# Reshaping an antibody Fv against a hydrogenase formation chaperone

The target is a HypC/HybG/HupF family hydrogenase formation chaperone from Candidatus Woesearchaeota archaeon, possibly one domain of the full protein.

Target sequence: MCLAIPGKVVKVEKGFATIDYSGEQRKASTELVDVDAGDYVIVQAQFIIQKIPEKEAIEAIKVWQDKK

Starting design, an antibody Fv numbered sequentially along each chain: VH: QVQLVQSGGGVVQPRRSLRLSCAASGFTFSNSWMHWVRQAPGKGLEWVAVISSDGSEKYYADSVKGRFTVSRDNSKNTLYLQMNSLRAEDTSVYYCARVRNDDDDDDLSLGPLETWGQGTLVTVSS VL: QPVLTQPPSASGSPGQRVTISCSGSSSNDGAYIVNWYQQLPGTAPKLLIYSSKYRHSGVPDRFSGSKSGTSASLAISGLQSEDEAVYYCAASFISLPGRVVFGGGTKLTVL

This is the structural model for those sequences.
């Protein structure tokens, strides 16, 4: 259902960002959206497609964790 | 040093089969997506196939789908292309190529083709 | 099936600047990343530019890339005789996971 859980940008290097998902890190392209470390983002097909304000991202992550 | 060494090319008759090999060294083969790209004499590059790092995903160009099978043996660090039902238009130099993956712990498919093999000529002729 | 269009040829004199275009459409096929490859006569292609604008290790800074909308460009300044090669753009599309689309290639002649 929700494939778009927000992740937090850890670092950005040469067109790719490292995104943290509660301790698991994955890379995504910054081709579409410029980002900085600390930003919260939505990723699809290894592209960052959107930045999410921190408050909304934290709330979305809590909702996902509470469904557990 | 990162290296891809190809073998298995040659001259074959139409409707026959041939298997190409690409031996990898100098990197963690099982963490890299791998591609086949071909080039007909005097023509441009044509993407042929891709296989994911663990072999679970495979994609093919429409021109070869149903006839070619990409595979890998991660215990032997080797990539393969099985080419069946060969046609004259399959005559090309075939290149294997490795997707760039700086971290080796990430299943990244979007990177560029950083390392290329030397190429193997396949000629389909009666 | 997405298509990347390049001019079939380009030329320039030593010391000049040349640009090679690469056109596609993101509206039909979604977002994409462009990489550039150089193929010297008789050799395998080599990665030149990745993610539209980043130079691969060892590539001189007179090579640069850019992308705007559905169009990408490779620029070569201070043209030298060893730059005579065929240049390919290639794209990876969000809508086509794992696949790569090559442009037709541009043969650069150094006069």
């Amino acid at each position: 259902m929700c494939l778009a859980i927000p992740g937090k940008v850890v670092k950005v290097e040469k067109g790719f960002a490292t995104i943290d998902y509660s301790g698991e890190q994955r890379k995504a392209s910054t081709e579409l959206v410029d980002v900085d470390a600390g930003d919260y983002v939505i990723v699809q097909a290894q592209f960052i497609i959107q930045k999410i304000p921190e408050k909304e991202a934290i709330e979305a992550i809590k909702v996902w964790q509470d469904k557990k | 040093q990162v290296q891809l060494v190809q073998s298995g090319g040659g001259v074959v008759q139409p409707r026959r089969s041939l298997r190409l090999s690409c031996a990898a060294s100098g990197f963690t083969f099982s963490n890299s997506w791998m591609h086949w790209v071909r080039q007909a004499p005097g023509k441009g590059l044509e993407w042929v196939a891709v296989i994911s790092s663990d072999g679970s995903e495979k994609y093919y160009a429409d021109s070869v789908k149903g006839r070619f099978t990409v595979s890998r043996d991660n215990s032997k660090n080797t990539l393969y292309l099985q080419m069946n039902s060969l046609r004259a238009e399959d005559t090309s130099v075939y290149y294997c190529a490795r997707v760039r993956n700086d971290d080796d712990d990430d299943d990244l498919s979007l990177g560029p083709l950083e390392t290329w093999g030397q190429g193997t000529l396949v000629t389909v002729s009666s | 099936q997405p298509v990347l269009t390049q001019p079939p040829s380009a030329s320039g004199s030593p010391g000049q600047r040349v640009t090679i275009s690469c056109s596609g459409s993101s509206s039909n096929d979604g977002a994409y990343i462009v990489n550039w490859y150089q193929q010297l006569p008789g050799t395998a292609p080599k990665l030149l530019i990745y993610s539209s604008k980043y130079r691969h290790s060892g590539v001189p800074d007179r090579f640069s890339g850019s992308k705007s909308g559905t169009s990408a460009s490779l620029a070569i300044s201070g043209l030298q005789s060893e730059d005579e090669a065929v240049y390919y753009c290639a794209a990876s599309f969000i809508s086509l996971p794992g696949r790569v689309v090559f442009g037709g290639g541009t043969k650069l002649t150094v006069l």

Nothing described here has been made or tested in a laboratory; the structures and the effects on binding are all computed predictions.

## 1. Light-chain Ser51 to methionine

The first variant has methionine in place of Ser51 in light-chain CDR-L2, and it is expected to be a weaker binder than the starting design, which remains the template. The change swaps a small polar side chain for a longer, hydrophobic one. Neither version has a predicted pose firm enough to trust, so no contact can be assigned to residue 51 before or after the change, and the contacts cannot explain the result.

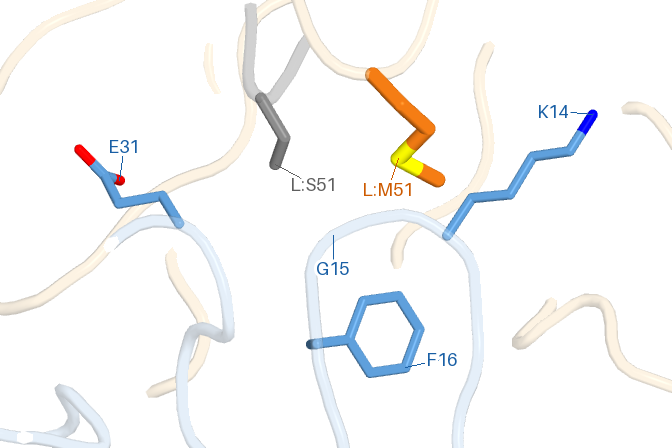
Close-up of methionine in place of light-chain Ser51, near target residues Lys14, Gly15, Phe16 and Glu31, with the old side chain in gray, the new one in orange and the target's residues in blue. Here and below, any dashes link polar atoms that lie close in one sampled model; the text goes by what most predictions agree on, which may be fewer bonds.

## 2. Light-chain Ala31 to phenylalanine

Here phenylalanine in place of Ala31 enlarges a very small side chain in light-chain CDR-L1. Predicted affinity falls, and the starting design is still the template. As before, the modelled placement is uncertain with either residue. A large aromatic ring could in principle find a hydrophobic partner on the target, but no reliable contact shows it doing so, and the reason for the fall stays open.

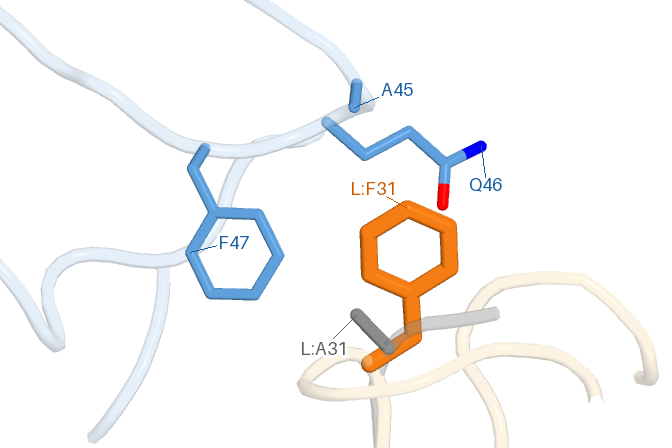
Close-up of phenylalanine in place of light-chain Ala31, with the old binder laid onto the new pose, near target residues Ala45, Gln46 and Phe47.

## 3. Heavy-chain Asp105 to tryptophan

This variant carries tryptophan in place of Asp105, within the run of aspartates from 102 to 107 in heavy-chain CDR-H3. The change is predicted to strengthen binding, and the variant becomes the template. Asp105 has no dependable contact in the starting model. Trp105 lies against the target's Thr18, Gln25, Arg26 and Lys27. A likely reason is size: in this setting the broad aromatic side chain can cover several target residues at once, including the carbon-rich parts of the two basic side chains.

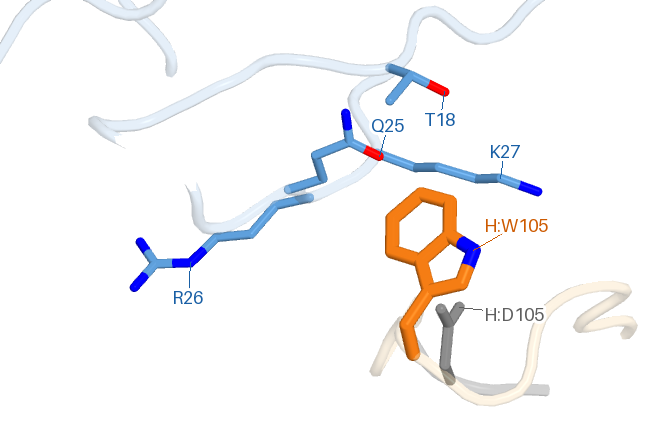
Close-up of tryptophan in place of heavy-chain Asp105, near target residues Thr18, Gln25, Arg26 and Lys27.

## 4. Heavy-chain Asp106 to serine

Next door in CDR-H3, serine in place of Asp106 removes a negative charge. The variant is predicted to bind more strongly and is carried forward as the template. On contacts alone this is surprising. The Asp106 side chain hydrogen-bonds to the backbone of the target's Lys27 and also rests against that residue; Ser106 keeps only the second contact. The gain must come from something the contacts do not show, perhaps less repulsion among the crowded aspartates of the loop.

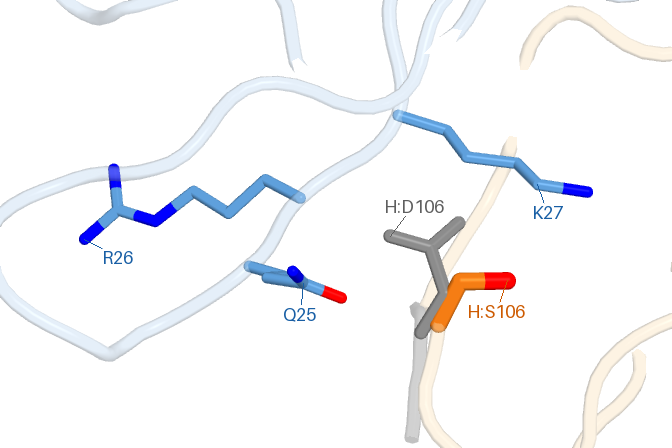
Close-up of serine in place of heavy-chain Asp106, near target residues Gln25, Arg26 and Lys27.

## 5. Heavy-chain Leu108 to phenylalanine

Phenylalanine in place of Leu108, just past the aspartate run in CDR-H3, exchanges one hydrophobic side chain for a larger, aromatic one. Predicted affinity rises, and this variant is the new template. Leu108 sits against the target's Phe16 and Lys27. Phe108 keeps both and extends to Ala28, Ser29 and Gln46. The wider hydrophobic contact, centered on an aromatic residue of the target, plausibly accounts for the improvement.

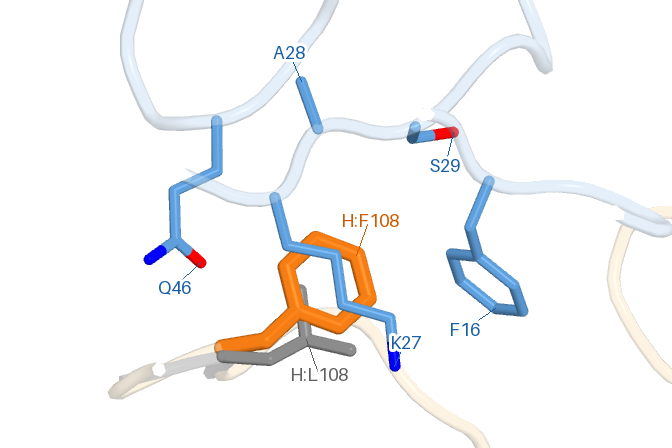
Close-up of phenylalanine in place of heavy-chain Leu108, near target residues Phe16, Lys27, Ala28, Ser29 and Gln46.

## 6. Light-chain Ser51 to glycine

The next variant returns to CDR-L2, with glycine in place of Ser51, which removes the side chain altogether. It is expected to be a far weaker binder, and the template stands. In that template Ser51 makes only slight contact with the target's Gly15 and Glu31. With Gly51, the modelled complex is no longer placed with confidence. So small a contact does not explain so large a fall; glycine's greater backbone flexibility may contribute by loosening the loop.

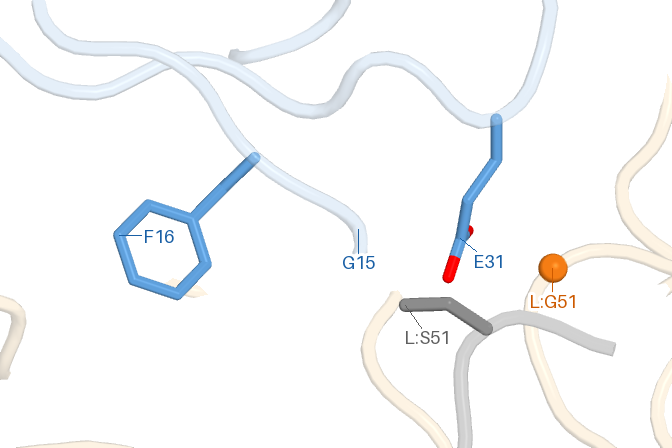
Close-up of glycine in place of light-chain Ser51, near target residues Gly15, Phe16 and Glu31.

## 7. Light-chain Ser51 to glutamate

With glutamate in place of Ser51, the same position gains length and a negative charge. Predicted affinity falls sharply, and the template is unchanged. Yet the new side chain is busy: Glu51 lies against the target's Gly15 and hydrogen-bonds to Ser29 and to the backbone of Glu31. It also brings its charge close to that of the target's Glu31, while light-chain Ile33 loses its contact with Ser29. Repulsion between the two glutamates probably outweighs the added hydrogen bonds.

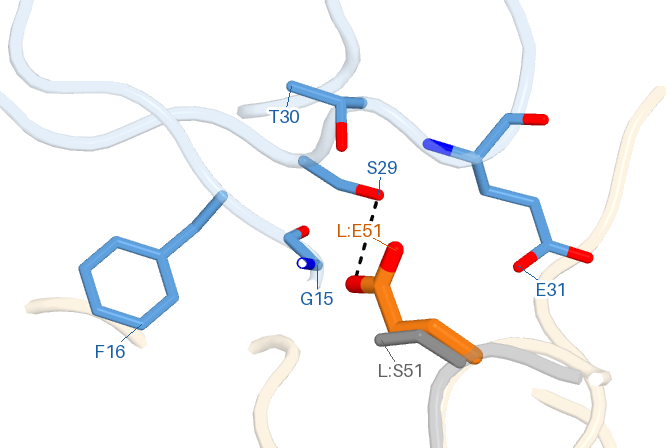
Close-up of glutamate in place of light-chain Ser51, near target residues Gly15, Phe16, Ser29, Thr30 and Glu31.

## 8. Heavy-chain Ser109 to tyrosine, with light-chain Ile33 to threonine

Two changes arrive together: tyrosine in place of Ser109 in heavy-chain CDR-H3, and threonine in place of Ile33 in light-chain CDR-L1. The pair is predicted to strengthen binding and becomes the template. Residue 109 keeps its backbone hydrogen bond to the target's Gln46. The serine side chain's own hydrogen bond to Gln46 gives way to tyrosine's contact against that residue and a hydrogen bond to the backbone of Ala45. Ile33 rests against Ser29, Glu31 and Phe47; Thr33 gives up Ser29 but gains a hydrogen bond to Glu31. Both changes add polar contacts that suit their surroundings, though their separate contributions are unknown.

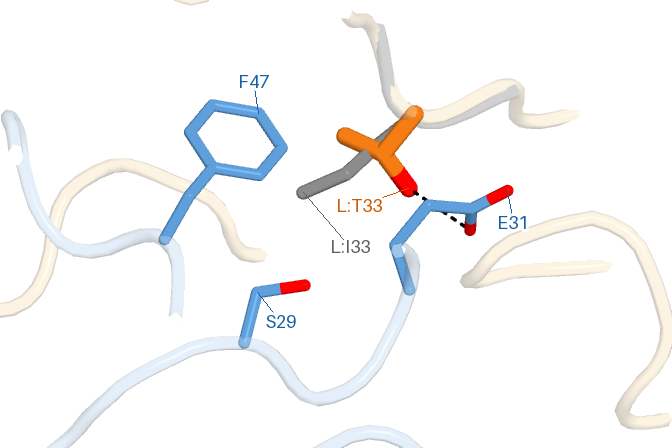
Close-up of threonine in place of light-chain Ile33, near target residues Ser29, Glu31 and Phe47.

## 9. Heavy-chain Phe108 to isoleucine, with light-chain Tyr32 to leucine

This variant combines isoleucine in place of Phe108 in CDR-H3 with leucine in place of Tyr32 in CDR-L1. It is predicted to bind far more weakly, so the template is kept. Phe108 covers the target's Phe16, Lys27, Ala28 and Gln46, whereas Ile108 reaches only the first two. Light-chain Tyr32 has slight contact with the target's Glu31, Leu32 and Phe47, and Leu32 of the light chain retains two of these, losing the target's Leu32. Light-chain Lys67 newly rests against Glu31. The smaller, non-aromatic side chain at 108 is a plausible cause, but the pairing prevents a firm assignment.

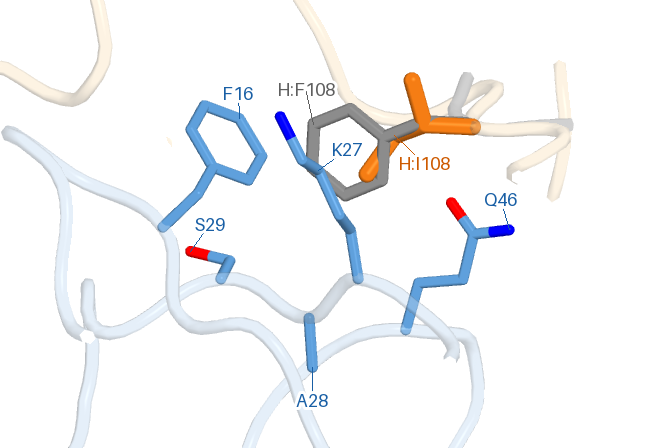
Close-up of isoleucine in place of heavy-chain Phe108, near target residues Phe16, Lys27, Ala28, Ser29 and Gln46.

## 10. Heavy-chain Arg100 to glutamine, with heavy-chain Leu110 to phenylalanine

Both changes fall in CDR-H3: glutamine in place of Arg100 and phenylalanine in place of Leu110. Together they are predicted to weaken binding greatly, and the template stays. Arg100 has no steady contact with the target, while Gln100 grazes Phe16. Residue 110 lies against the target's Gln46 and Phe47 as either leucine or phenylalanine. These contacts give no reason for the large loss, nor do they show which change is responsible.

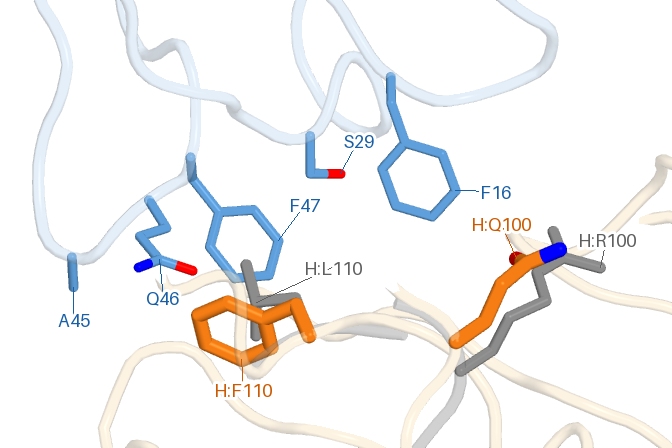
Close-up of glutamine in place of heavy-chain Arg100 and phenylalanine in place of heavy-chain Leu110, near target residues Phe16, Ser29, Ala45, Gln46 and Phe47.

## 11. Heavy-chain Trp105 to phenylalanine

Phenylalanine in place of Trp105 trades one aromatic side chain for a smaller one. Predicted affinity is essentially unchanged, and the template is retained. Both residues lie against the target's Thr18, Gln25, Arg26 and Lys27, which fits the even result: an aromatic side chain seems to serve here without needing tryptophan's full size.

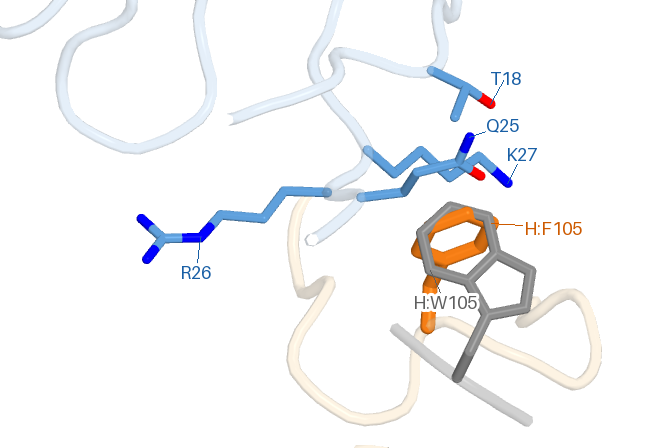
Close-up of phenylalanine in place of heavy-chain Trp105, near target residues Thr18, Gln25, Arg26 and Lys27.

## 12. Heavy-chain Trp105 to aspartate

Aspartate in place of Trp105 restores the residue of the starting design, now in a much altered loop. The variant is expected to bind about as well as the template, which is not replaced. Asp105 loses contact with the target's Thr18 and Gln25 but stays against Arg26 and Lys27, forming a salt bridge with Arg26 and a hydrogen bond to the backbone of Lys27. Nearby, the salt bridge to Lys27 passes from heavy-chain Asp103 to Asp102, which also comes near the like charge of the target's Glu13, and Asp104 now rests against Lys27. Attraction to the basic residues may offset the lost aromatic coverage.

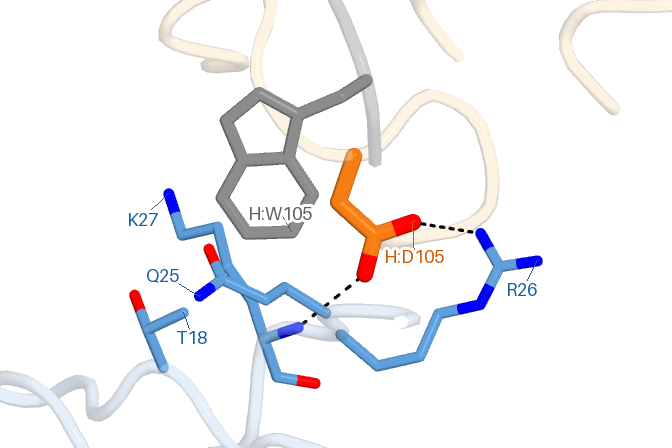
Close-up of aspartate in place of heavy-chain Trp105, near target residues Thr18, Gln25, Arg26 and Lys27.

## 13. Heavy-chain Arg100 to serine, with light-chain Tyr50 to histidine

Here serine replaces Arg100 in CDR-H3, and histidine replaces Tyr50, a light-chain framework residue beside CDR-L2. Predicted affinity holds level, and the template is kept. Neither Arg100 nor Ser100 has a steady contact with the target. Tyr50 touches Lys14 only lightly, while His50 lies against Phe16. That new aromatic contact brings no net predicted gain, and because the changes are paired, opposing effects could be hidden.

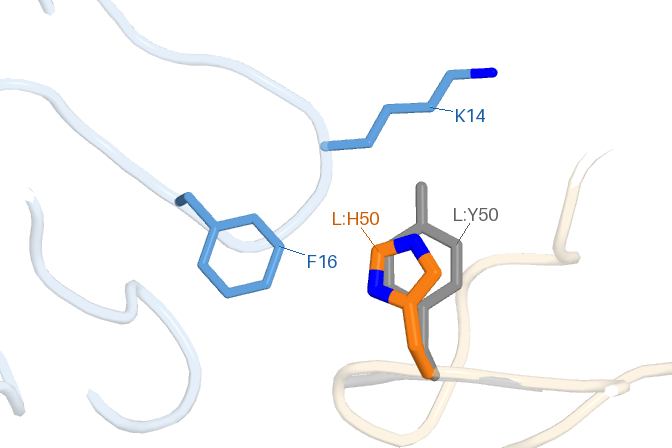
Close-up of histidine in place of light-chain Tyr50, near target residues Lys14 and Phe16.

## 14. Light-chain Thr33 to tyrosine

Tyrosine in place of Thr33 puts a large aromatic side chain in CDR-L1. The change is predicted to weaken binding, and the template remains. Thr33 hydrogen-bonds to the target's Glu31 and lies against Glu31 and Phe47. Tyr33 preserves the contact with both but not the hydrogen bond. Losing that polar link to a charged residue is the likeliest cause visible in the model.

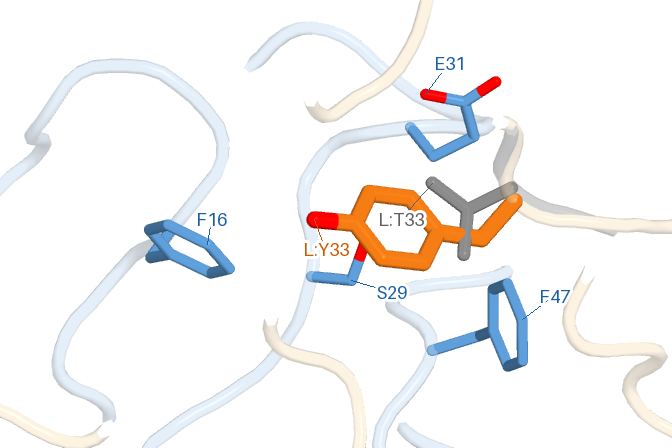
Close-up of tyrosine in place of light-chain Thr33, near target residues Phe16, Ser29, Glu31 and Phe47.

## 15. Heavy-chain Asn101 to tyrosine, with light-chain Tyr54 to aspartate

This variant joins tyrosine in place of Asn101 in CDR-H3 with aspartate in place of Tyr54 in CDR-L2. It is expected to be a far weaker binder, and the template is not replaced. Asn101 only brushes the target's Lys27, whereas Tyr54 lies against Lys14 and Gly15. After the changes, the complex has no dependable modelled placement. Loss of tyrosine's broad contact may matter more than the charge aspartate offers to Lys14, but the two changes cannot be separated.

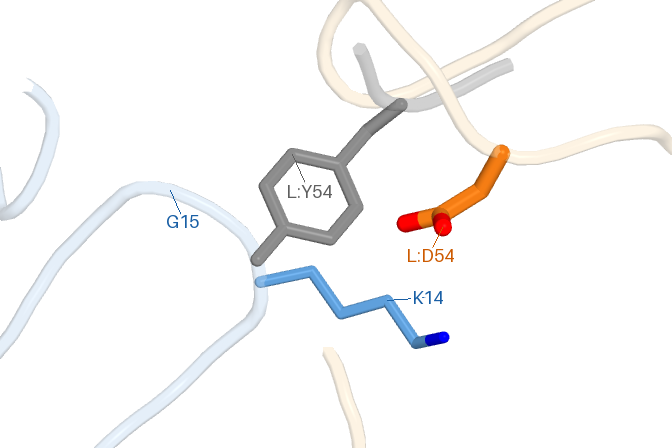
Close-up of aspartate in place of light-chain Tyr54, near target residues Lys14 and Gly15.

## The best design

The best design is the template set by the paired change at heavy-chain 109 and light-chain 33. It carries Trp105, Ser106, Phe108 and Tyr109 in the heavy chain and Thr33 in the light chain, and is predicted to bind far more strongly than the starting design, with a confidently modelled interface.

Best design: VH: QVQLVQSGGGVVQPRRSLRLSCAASGFTFSNSWMHWVRQAPGKGLEWVAVISSDGSEKYYADSVKGRFTVSRDNSKNTLYLQMNSLRAEDTSVYYCARVRNDDDWSDFYLGPLETWGQGTLVTVSS VL: QPVLTQPPSASGSPGQRVTISCSGSSSNDGAYTVNWYQQLPGTAPKLLIYSSKYRHSGVPDRFSGSKSGTSASLAISGLQSEDEAVYYCAASFISLPGRVVFGGGTKLTVL

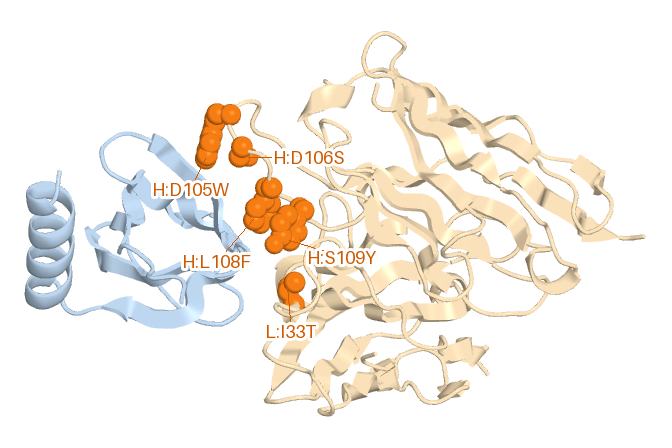
The whole complex of the best design, with the target in pale blue, the binder in pale orange and the side chains that differ from the starting design as orange spheres.

## What this target wants from a binder

The predictions favor a heavy-chain CDR-H3 that lies along the target's Phe16, the basic pair Arg26 and Lys27, and the stretch from Ala45 to Phe47. Position 108 appears to want a large aromatic side chain: phenylalanine improves on leucine, and isoleucine does poorly, albeit alongside another change. Position 105 is more forgiving, since tryptophan, phenylalanine and aspartate are predicted to be nearly equal in the improved loop. Acidic residues suit Lys27, as the salt bridge from Asp103 shows, but more acid is not always better: serine is favored over aspartate at 106. Tyr109 and Leu110 cover the region around Gln46, although the evidence for each comes only from paired changes.

The light chain mainly has to satisfy the target's Glu31. Thr33 and Ser52 hydrogen-bond to it, and Lys67 forms a salt bridge with it. Threonine is favored over tyrosine at 33, while its advantage over isoleucine is not isolated. At position 51, small, polar serine is favored over methionine, glycine and glutamate, and a negative charge facing Glu31 is best avoided. Tyr54, against Lys14 and Gly15, and Ile94, against Gln44 and Phe47, complete the modelled contact; keeping Tyr54 is prudent, though its replacement was never modelled alone.